Reshaping a nanobody against THEM4

The target is the acyl-coenzyme A thioesterase THEM4 from Gordonia bronchialis. The site is a patch of strands mixing charged and hydrophobic side chains, bordered by acidic loops.

Target sequence: MRTTFSIPDGLDPVQRHPKAVRPGEVIGRHNPACFGCGPDSPRGLHLEVIAGDGFTARTTLVTQPWMEGGPGVVHGGLVSAGMDEVMVKLPLLIDPAAVTAHLEVDFRKPVPVGPDIIFEGRVLGRQRRKIYAEAIAHLGEPDDPLATGVAMFISIDARAHFADHVGASQMPDEYKQRMSRP

Starting nanobody: QVQLVESGGGLVQAGGSLRLSCAASGRTDSLASMGWFRQAPGKEREIVGAIALLAGNAYYADSVRGRVTISRDYAQNTVYLQMNSLKPEDTAVYYCAATRWRDLPRLSTEGEADYWGQGTQVTVSS

Backbone model:
């Protein structure tokens, strides 16, 4: 039996955080060891998520041979990581920190290794600390997506939320110290 | 590439209900949102509400919140506007609108719409 994820009607509109990046700027590079966006992750996707107009974001995955799942196609888990990355950055336009609480990805067509894969996401709205988003993955034709996704994020206090886990992190000590300050 | 056709408008007494339909045809898999705008005589076109076609959730303007419901029929690419407790100030031409994935912003202003229907008249008598 599968629990149905449903996004509530009547979500509240969102307000841009005063410190949110401007359209065209890179969102949220606070953990250099992050698998999705961290430049220091040795086996990560190294995604740069760029803010668009309003509450949108875009990133591009440069596919590599090691990303193969089925013959000649990108592993579905990596597509899911790209979907999560483009969407998890959207709450950072609104609140200082958020975490993924639910992610659904629908795989419509094979995602080939070779061409760049474009991920585009948008905010649907919020309900208190819950922020909802949707995204697509495509090859330059957003009207013909290869995958689609929906997600829910929870706005959090990053220091409190990660307090018990910071010590085990691969991030540099400088970043660990900032996460531990009151 | 997409046609939107409204139906269901008409005359109704205050306090009554009416259901509008918008059938989409053509390249409908390109659409991210569909929604409803209205324009009363002498006024600017304003959002009534919209639905995200992938996620399935709807949102509503404050002026109609609690009195309208937007739903869809996935099989027929049709979006409905159920209006209840109608007031004379709801008298307007109601337009179906849609935006594409290429544009991505939430459909909330008329400048965000890529496609429009021809409109259907709703008249609420006192």
């Amino acid at each position: 039996m599968r629990t149905t994820f449903s996004i509530p009607d009547g979500l509240d509109p969102v307000q841009r955080h005063p410190k949110a990046v401007r359209p065209g700027e890179v969102i949220g590079r606070h953990n250099p060891a992050c698998f999705g966006c961290g430049p220091d992750s040795p086996r990560g996707l190294h995604l740069e998520v760029i803010a668009g107009d309003g509450f949108t974001a875009r990133t591009t995955l440069v596919t590599q041979p090691w990303m193969e799942g089925g013959p000649g196609v990108v592993h579905g888990g990596l597509v899911s990581a790209g979907m999560d990355e483009v969407m998890v950055k959207l709450p950072l336009l609104i609140d200082p920190a958020a975490v993924t609480a639910h992610l659904e990805v629908d795989f419509r067509k094979p995602v080939p290794v070779g061409p760049d894969i474009i991920f585009e996401g948008r905010v649907l709205g919020r309900q208190r600390r819950k922020i909802y988003a949707e995204a697509i993955a495509h090859l330059g034709e957003p009207d013909d997506p290869l995958a689609t996704g929906v997600a829910m994020f929870i706005s959090i206090d990053a220091r409190a939320h990660f307090a018990d886990h910071v010590g085990a992190s691969q991030m540099p000590d400088e970043y660990k110290q900032r996460m531990s300050r009151p | 590439q997409v046609q939107l056709v409204e139906s269901g408008g008409g005359l109704v007494q205050a306090g009554g209900s009416l259901r509008l339909s918008c059938a989409a045809s053509g390249r409908t898999d390109s659409l991210a949102s569909m929604g409803w705008f209205r324009q009363a005589p002498g006024k600017e076109r304003e959002i009534v509400g919209a639905i995200a076609l992938l996620a399935g959730n709807a949102y509503y303007a404050d002026s109609v919140r609690g009195r309208v419901t937007i739903s869809r029929d996935y099989a027929q690419n049709t979006v409905y506007l159920q209006m209840n407790s109608l007031k004379p100030e709801d008298t307007a031409v109601y337009y179906c609108a849609a935006t594409r994935w290429r544009d991505l912003p939430r459909l909330s202003t008329e400048g965000e719409a890529d496609y429009w229907g021809q409109g259907t008249q709703v008249t609420v008598s006192s």

Residues are numbered sequentially along each chain, not by an antibody scheme. Structures and binding effects alike come from computation, not measurement. Each candidate makes replacements in the incumbent, the best nanobody so far, and is compared with it.

1. What does S33A+N57Q do? S33 in CDR1 hydrogen-bonds to target R122, and N57 in CDR2 rests against target I7. Prediction: the candidate binds more weakly, and the starting design stays. No reliable pose emerges. Alanine cannot make serine's side-chain hydrogen bond, which may contribute.

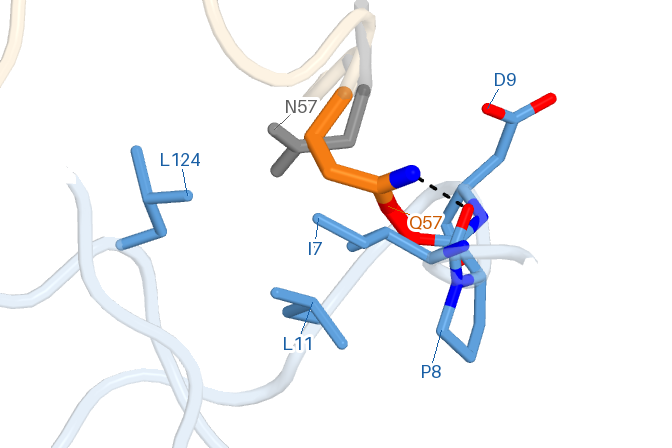
N57Q near target I7, P8 and D9, with the old side chain gray, the new one orange and target residues blue. Throughout, dashed lines are the polar contacts of just the one model drawn; the text follows the consensus of the predictions, so the two can differ.

2. How about D29S+S33E, both in CDR1? D29 grazes target D143, while S33 has its hydrogen bond to target R122. Prediction: the modelled interaction gets stronger, making this the incumbent. E33 lies against R122 and forms a salt bridge, and S29 still grazes D143. Pairing opposite charges and removing an acid near an acid could both help.

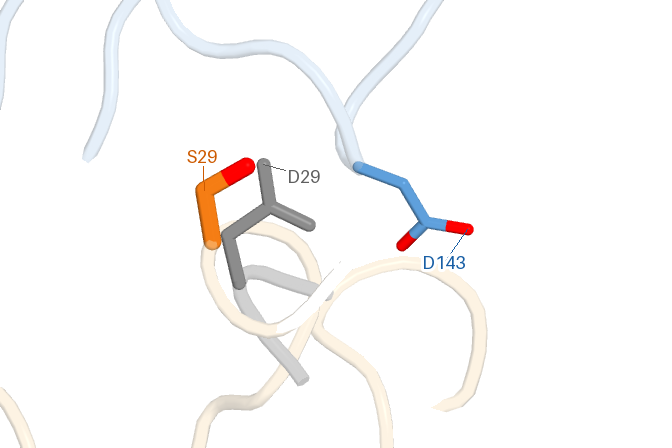
D29S beside target D143.

3. What happens with E33W+W101M? E33 pairs with target R122, and W101 in CDR3 leans on target E134 and I136. Prediction: the complex is greatly destabilized. The candidate has no dependable pose, plausibly because it gives up both a charge partner and a broad ring over the strands.

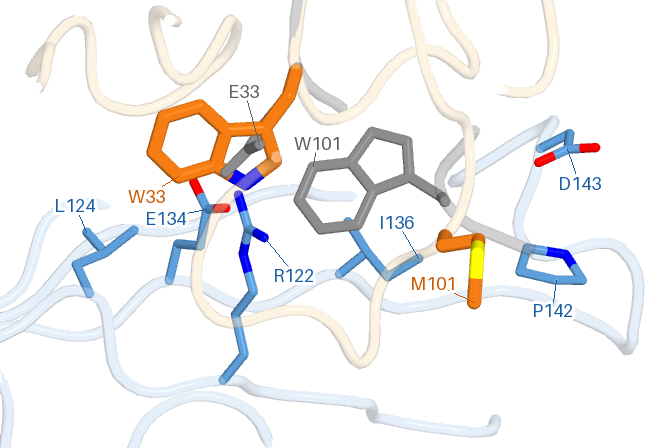
W101M and E33W laid onto the earlier pose, near target R122, E134 and I136.

4. Where does R27F+R100N lead? These arginines, in CDR1 and CDR3, only brush target D143. Prediction: binding is much weaker, with no trustworthy pose. Such light contacts explain little, though losing positive charge near an acidic loop may matter.

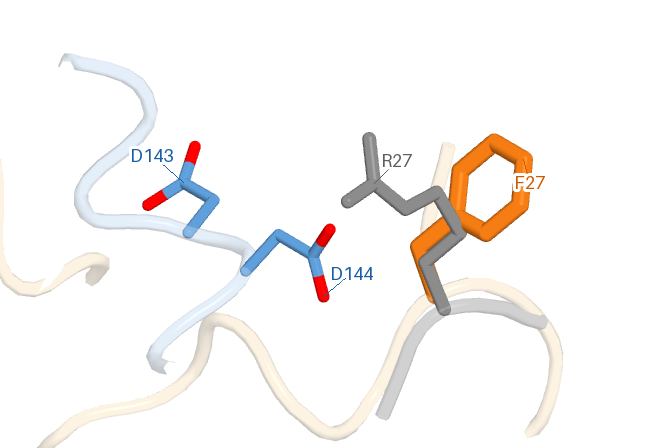
R27F laid onto the earlier pose, near target D143 and D144.

5. And R27N+A55D? R27 skims target D143, and A55 in CDR2 sits against target L124. Prediction: the modelled interaction weakens sharply, and the placement is uncertain. Aspartate would put a charge beside a leucine and near the target's acidic E134, a likely mismatch, although R27N could share the blame.

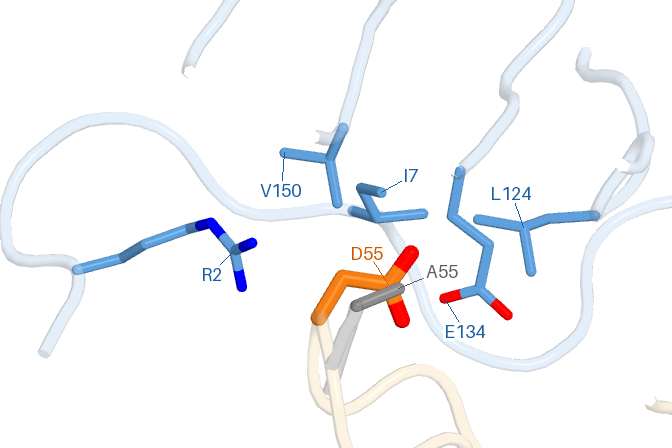
A55D laid onto the earlier pose, near target L124 and E134.

6. What comes of R100Q+W101R+L104N in CDR3? R100 brushes target D143, W101 covers target E134 and I136, and L104 touches target R122. Prediction: the candidate binds far more weakly. Its pose is unresolved, but trading two hydrophobic side chains for polar ones probably removes useful packing.

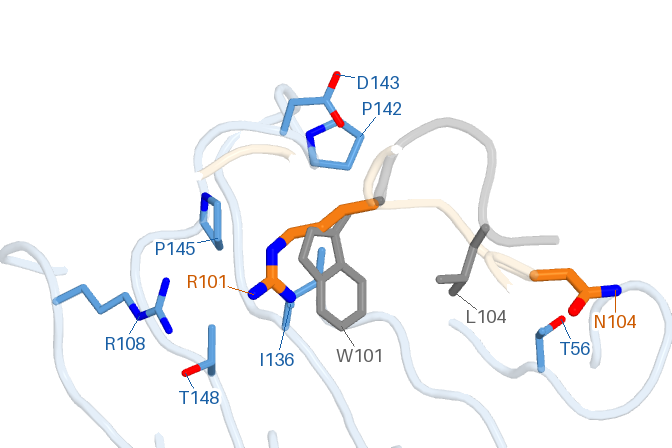
W101R and L104N laid onto the earlier pose, near target T56, I136 and D143.

7. How does G56K+W101I fare? G56 in CDR2 just reaches target D9, and W101 lies over target E134 and I136. Prediction: the complex is strongly destabilized and has no convincing pose. Isoleucine is hydrophobic but may be too small to stand in for the ring, and losing glycine could also strain CDR2.

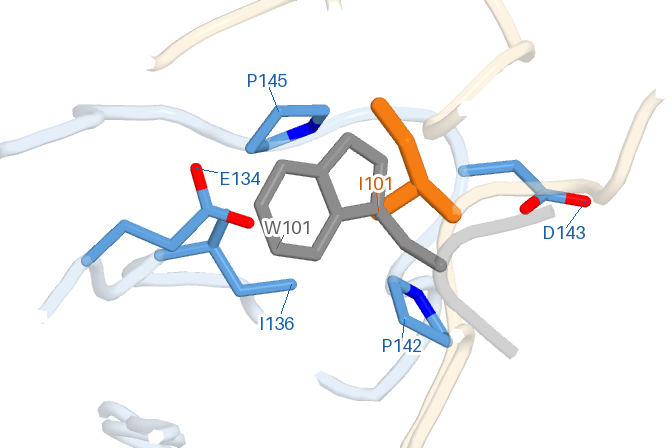
W101I near target E134, I136 and D143.

8. What about A52Y+A55M in CDR2? A52 lightly meets target R122, L124 and E134, while A55 rests on L124. Prediction: the modelled interaction becomes much weaker, without a settled pose. Enlarging both alanines at once may crowd the loop against the strands.

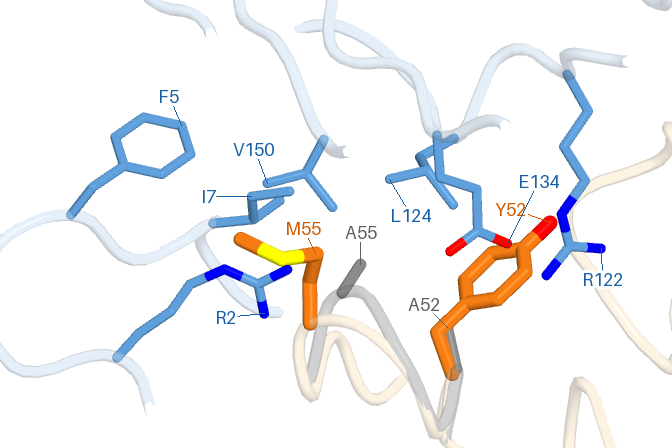
A55M and A52Y laid onto the earlier pose, near target R122, L124 and E134.

9. What follows from A52R+L54I+L104A? A52 skirts target R122, L124 and E134, L54 contacts target E134 and T148, and L104 touches R122. Prediction: the candidate binds more tightly and becomes the incumbent. R52 lies along L124 and forms a salt bridge with E134, perhaps outweighing its closeness to the positive R122. I54 keeps leucine's contacts, while A104 has no steady partner. Nanobody W101 gains packing and a hydrogen bond with target E120, and E33 loses its packing against R122. No single replacement can be credited.

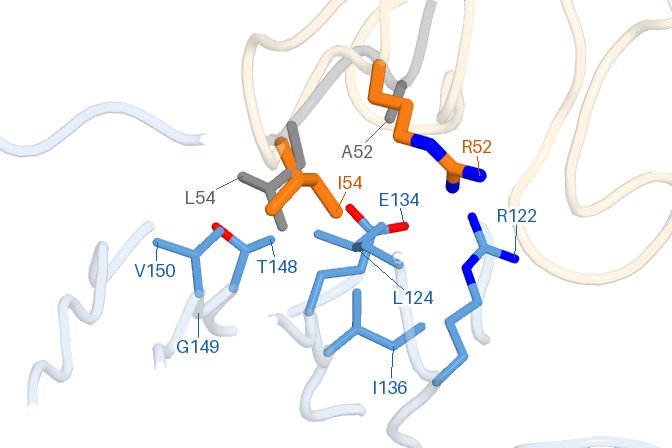
L54I and A52R near target R122, L124, E134 and T148.

10. What is the effect of M34V+A104K? Neither M34 in CDR1 nor A104 in CDR3 steadily touches the target. Prediction: the complex is greatly stabilized, and this candidate takes over as incumbent. K104 hydrogen-bonds through the backbone to target R122, while V34 makes no steady contact. Nanobody D103 now meets target T56, and A55 leaves target L124. The loops may be settling differently, since these contacts alone hardly explain so large a gain.

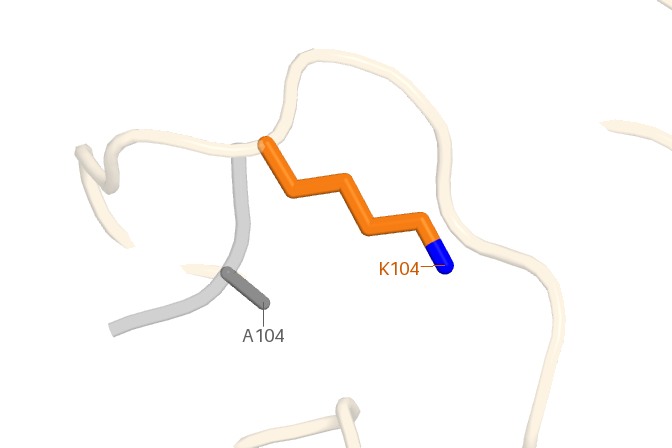
A104K with the old binder laid onto the new pose, and no target residue close enough to draw.

11. What does S29R+D103G bring? S29 now has a backbone hydrogen bond to target R108, and D103 touches target T56 near the like-charged target D53. Prediction: binding is far weaker. R29 approaches target K109, where repulsion is likely. G103 makes a backbone hydrogen bond to target R122, but nanobody R102 and K104 lose theirs, suggesting a shifted CDR3.

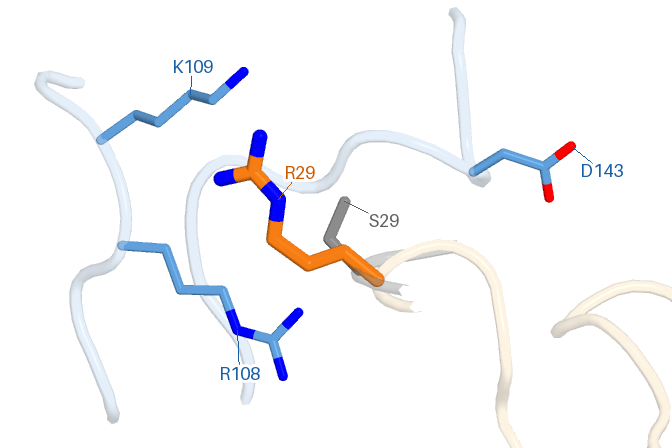
S29R near target R108, K109 and D143.

12. How does R27Y+R102E compare? R27 grazes target D143 and D144, and R102 has a backbone hydrogen bond to target R122. Prediction: the modelled interaction gets much weaker. Y27 rests on D143 and hydrogen-bonds to its backbone, but E102, touching target P142, brings negative charge near D143. That repulsion may hurt, as may the loss of nanobody E33's salt bridge to R122.

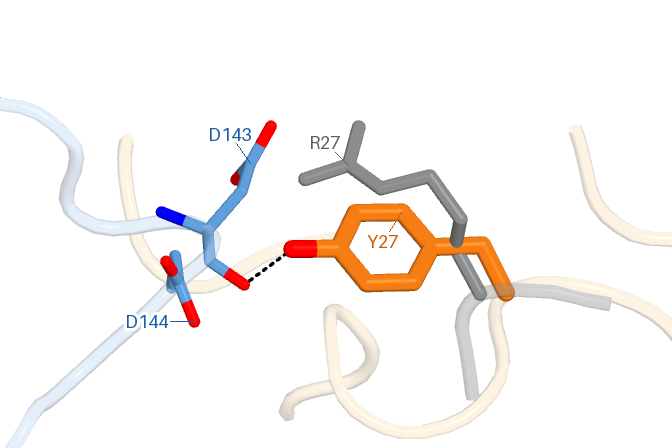
R27Y beside target D143 and D144.

13. What changes with S30Y+A58N? S30 in CDR1 contacts target D143, and A58 in CDR2 makes a backbone hydrogen bond to target D9. Prediction: the candidate binds much more weakly. Y30 still meets D143, and N58 keeps the backbone bond while adding contacts with D9 and target G10. The contacts do not explain the loss.

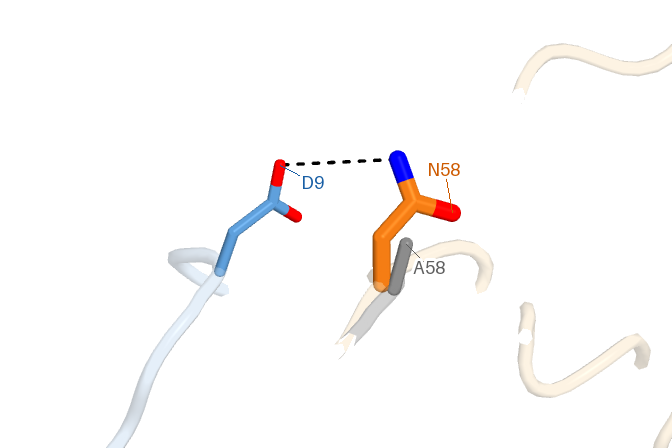
A58N beside target D9.

14. And Y59V+D103F? Y59 in CDR2 brushes target D9, while D103 touches target T56 near D53. Prediction: the complex is heavily destabilized. F103 spreads over target T56, R58 and E120, but V59 has no steady contact, and nanobody N57 loses its hydrogen bond to the backbone of target P8. A looser hold on that loop may outweigh the added packing.

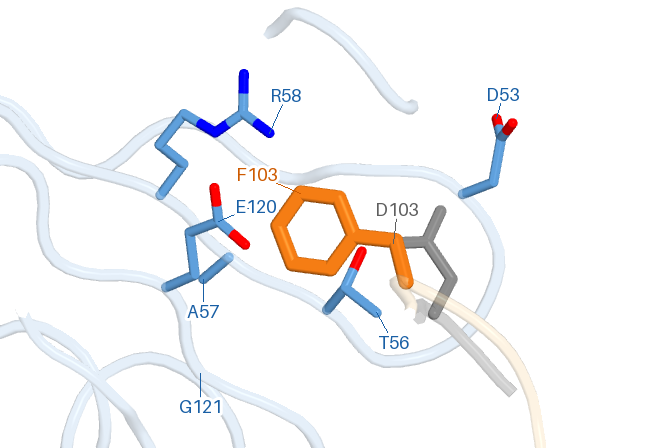
D103F near target D53, T56, R58 and E120.

15. What results from A58N+D103N? A58 bonds through the backbone to target D9, and D103 lies against target T56, close to D53. Prediction: the modelled interaction is far weaker. Both asparagines keep the links to D9 and T56, and the charge conflict with D53 disappears. However, nanobody E33 loses its salt bridge to target R122 and R100 loses its packing against target D143, so the cost may be indirect.

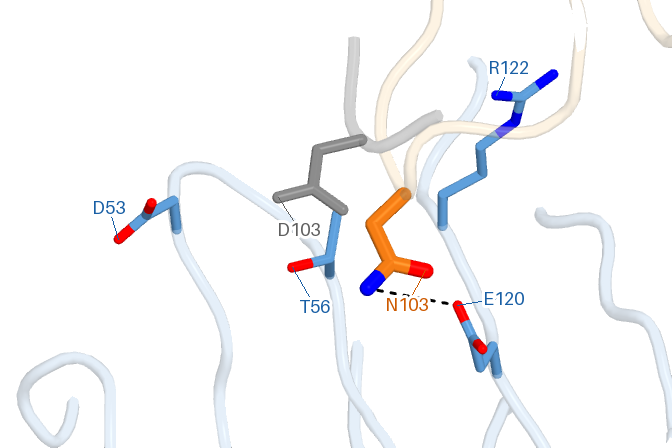
D103N near target D53, T56, E120 and R122.

16. How does N57F+D103Y turn out? N57 touches target I7 and hydrogen-bonds to the backbone of target P8, while D103 meets target T56. Prediction: binding weakens greatly, and no reliable pose is found. Phenylalanine cannot supply asparagine's side-chain hydrogen bond, and either new ring might be hard to accommodate.

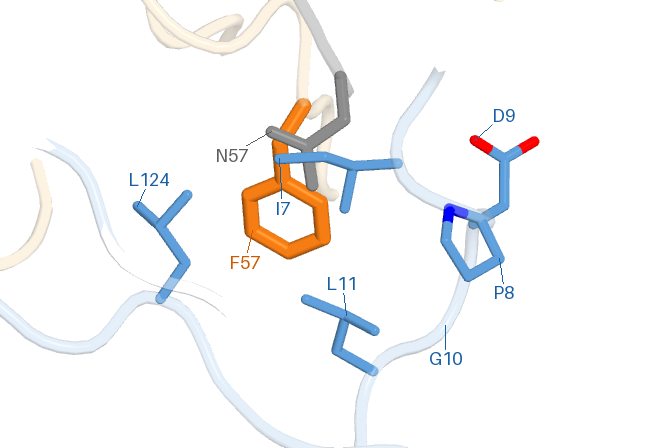
N57F near target I7, P8 and D9.

17. What does R52E+I54Y do? R52 lies along target L124 near R122, and I54 contacts target E134 and T148. Prediction: the complex is severely destabilized, with its pose in doubt. Glutamate could complement R122 but would also approach the acidic E134, and tyrosine may be too bulky at 54.

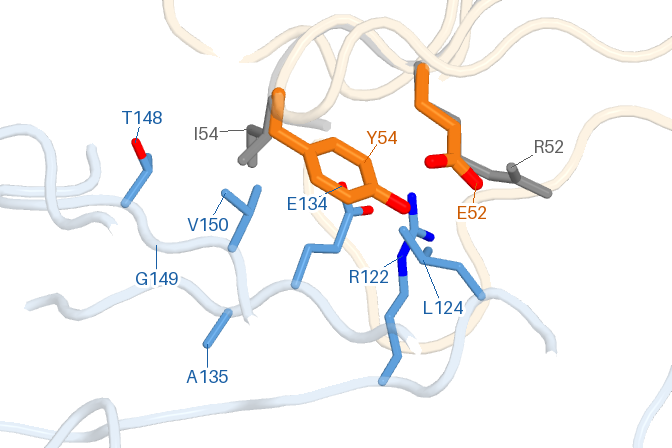
I54Y and R52E laid onto the earlier pose, near target R122, L124, E134 and T148.

The best design overall is candidate 10, carrying D29S+S33E+M34V+A52R+L54I+L104K relative to the start. It is predicted to bind far more tightly than the starting nanobody, with a confidently modelled interface.

Final sequence: QVQLVESGGGLVQAGGSLRLSCAASGRTSSLAEVGWFRQAPGKEREIVGAIRLIAGNAYYADSVRGRVTISRDYAQNTVYLQMNSLKPEDTAVYYCAATRWRDKPRLSTEGEADYWGQGTQVTVSS

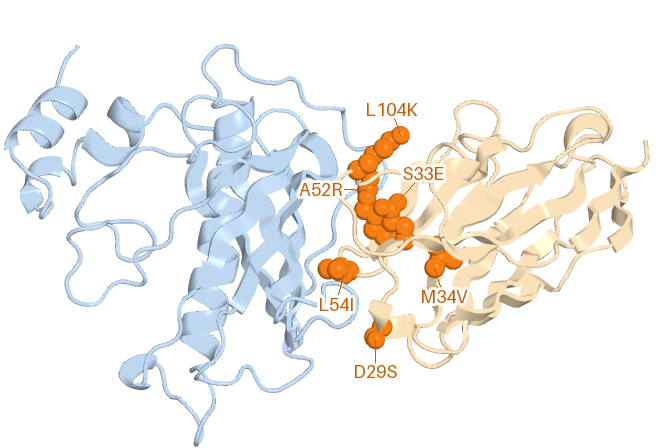
The final complex, with the target pale blue, the nanobody pale orange and side chains that differ from the start as orange spheres.

What does this target want? The predictions favor a nanobody built around target R122, with an acid at 33 for a salt bridge and backbone hydrogen bonds from R102 and K104. Over the strands they favor tryptophan at 101, which spans target E120 to R122 and E134 to I136, along with arginine at 52 against target L124, an aliphatic side chain at 54 and alanine at 55. R52's salt bridge to E134 is absent from the final model. At the edges, nanobody R100 pairs with target D143, S29 bonds to target R108, and N57 and A58 hold the target's P8 and D9.

The predictions disfavor replacing W101, adding aromatic bulk to CDR2, and placing acids at 52, 55 or 102 or arginine at 29. They also favor keeping D103 despite its acidic neighbor, since every candidate that replaces it is predicted to bind much more weakly. All replacements come in combinations, so these preferences for individual positions remain inferences.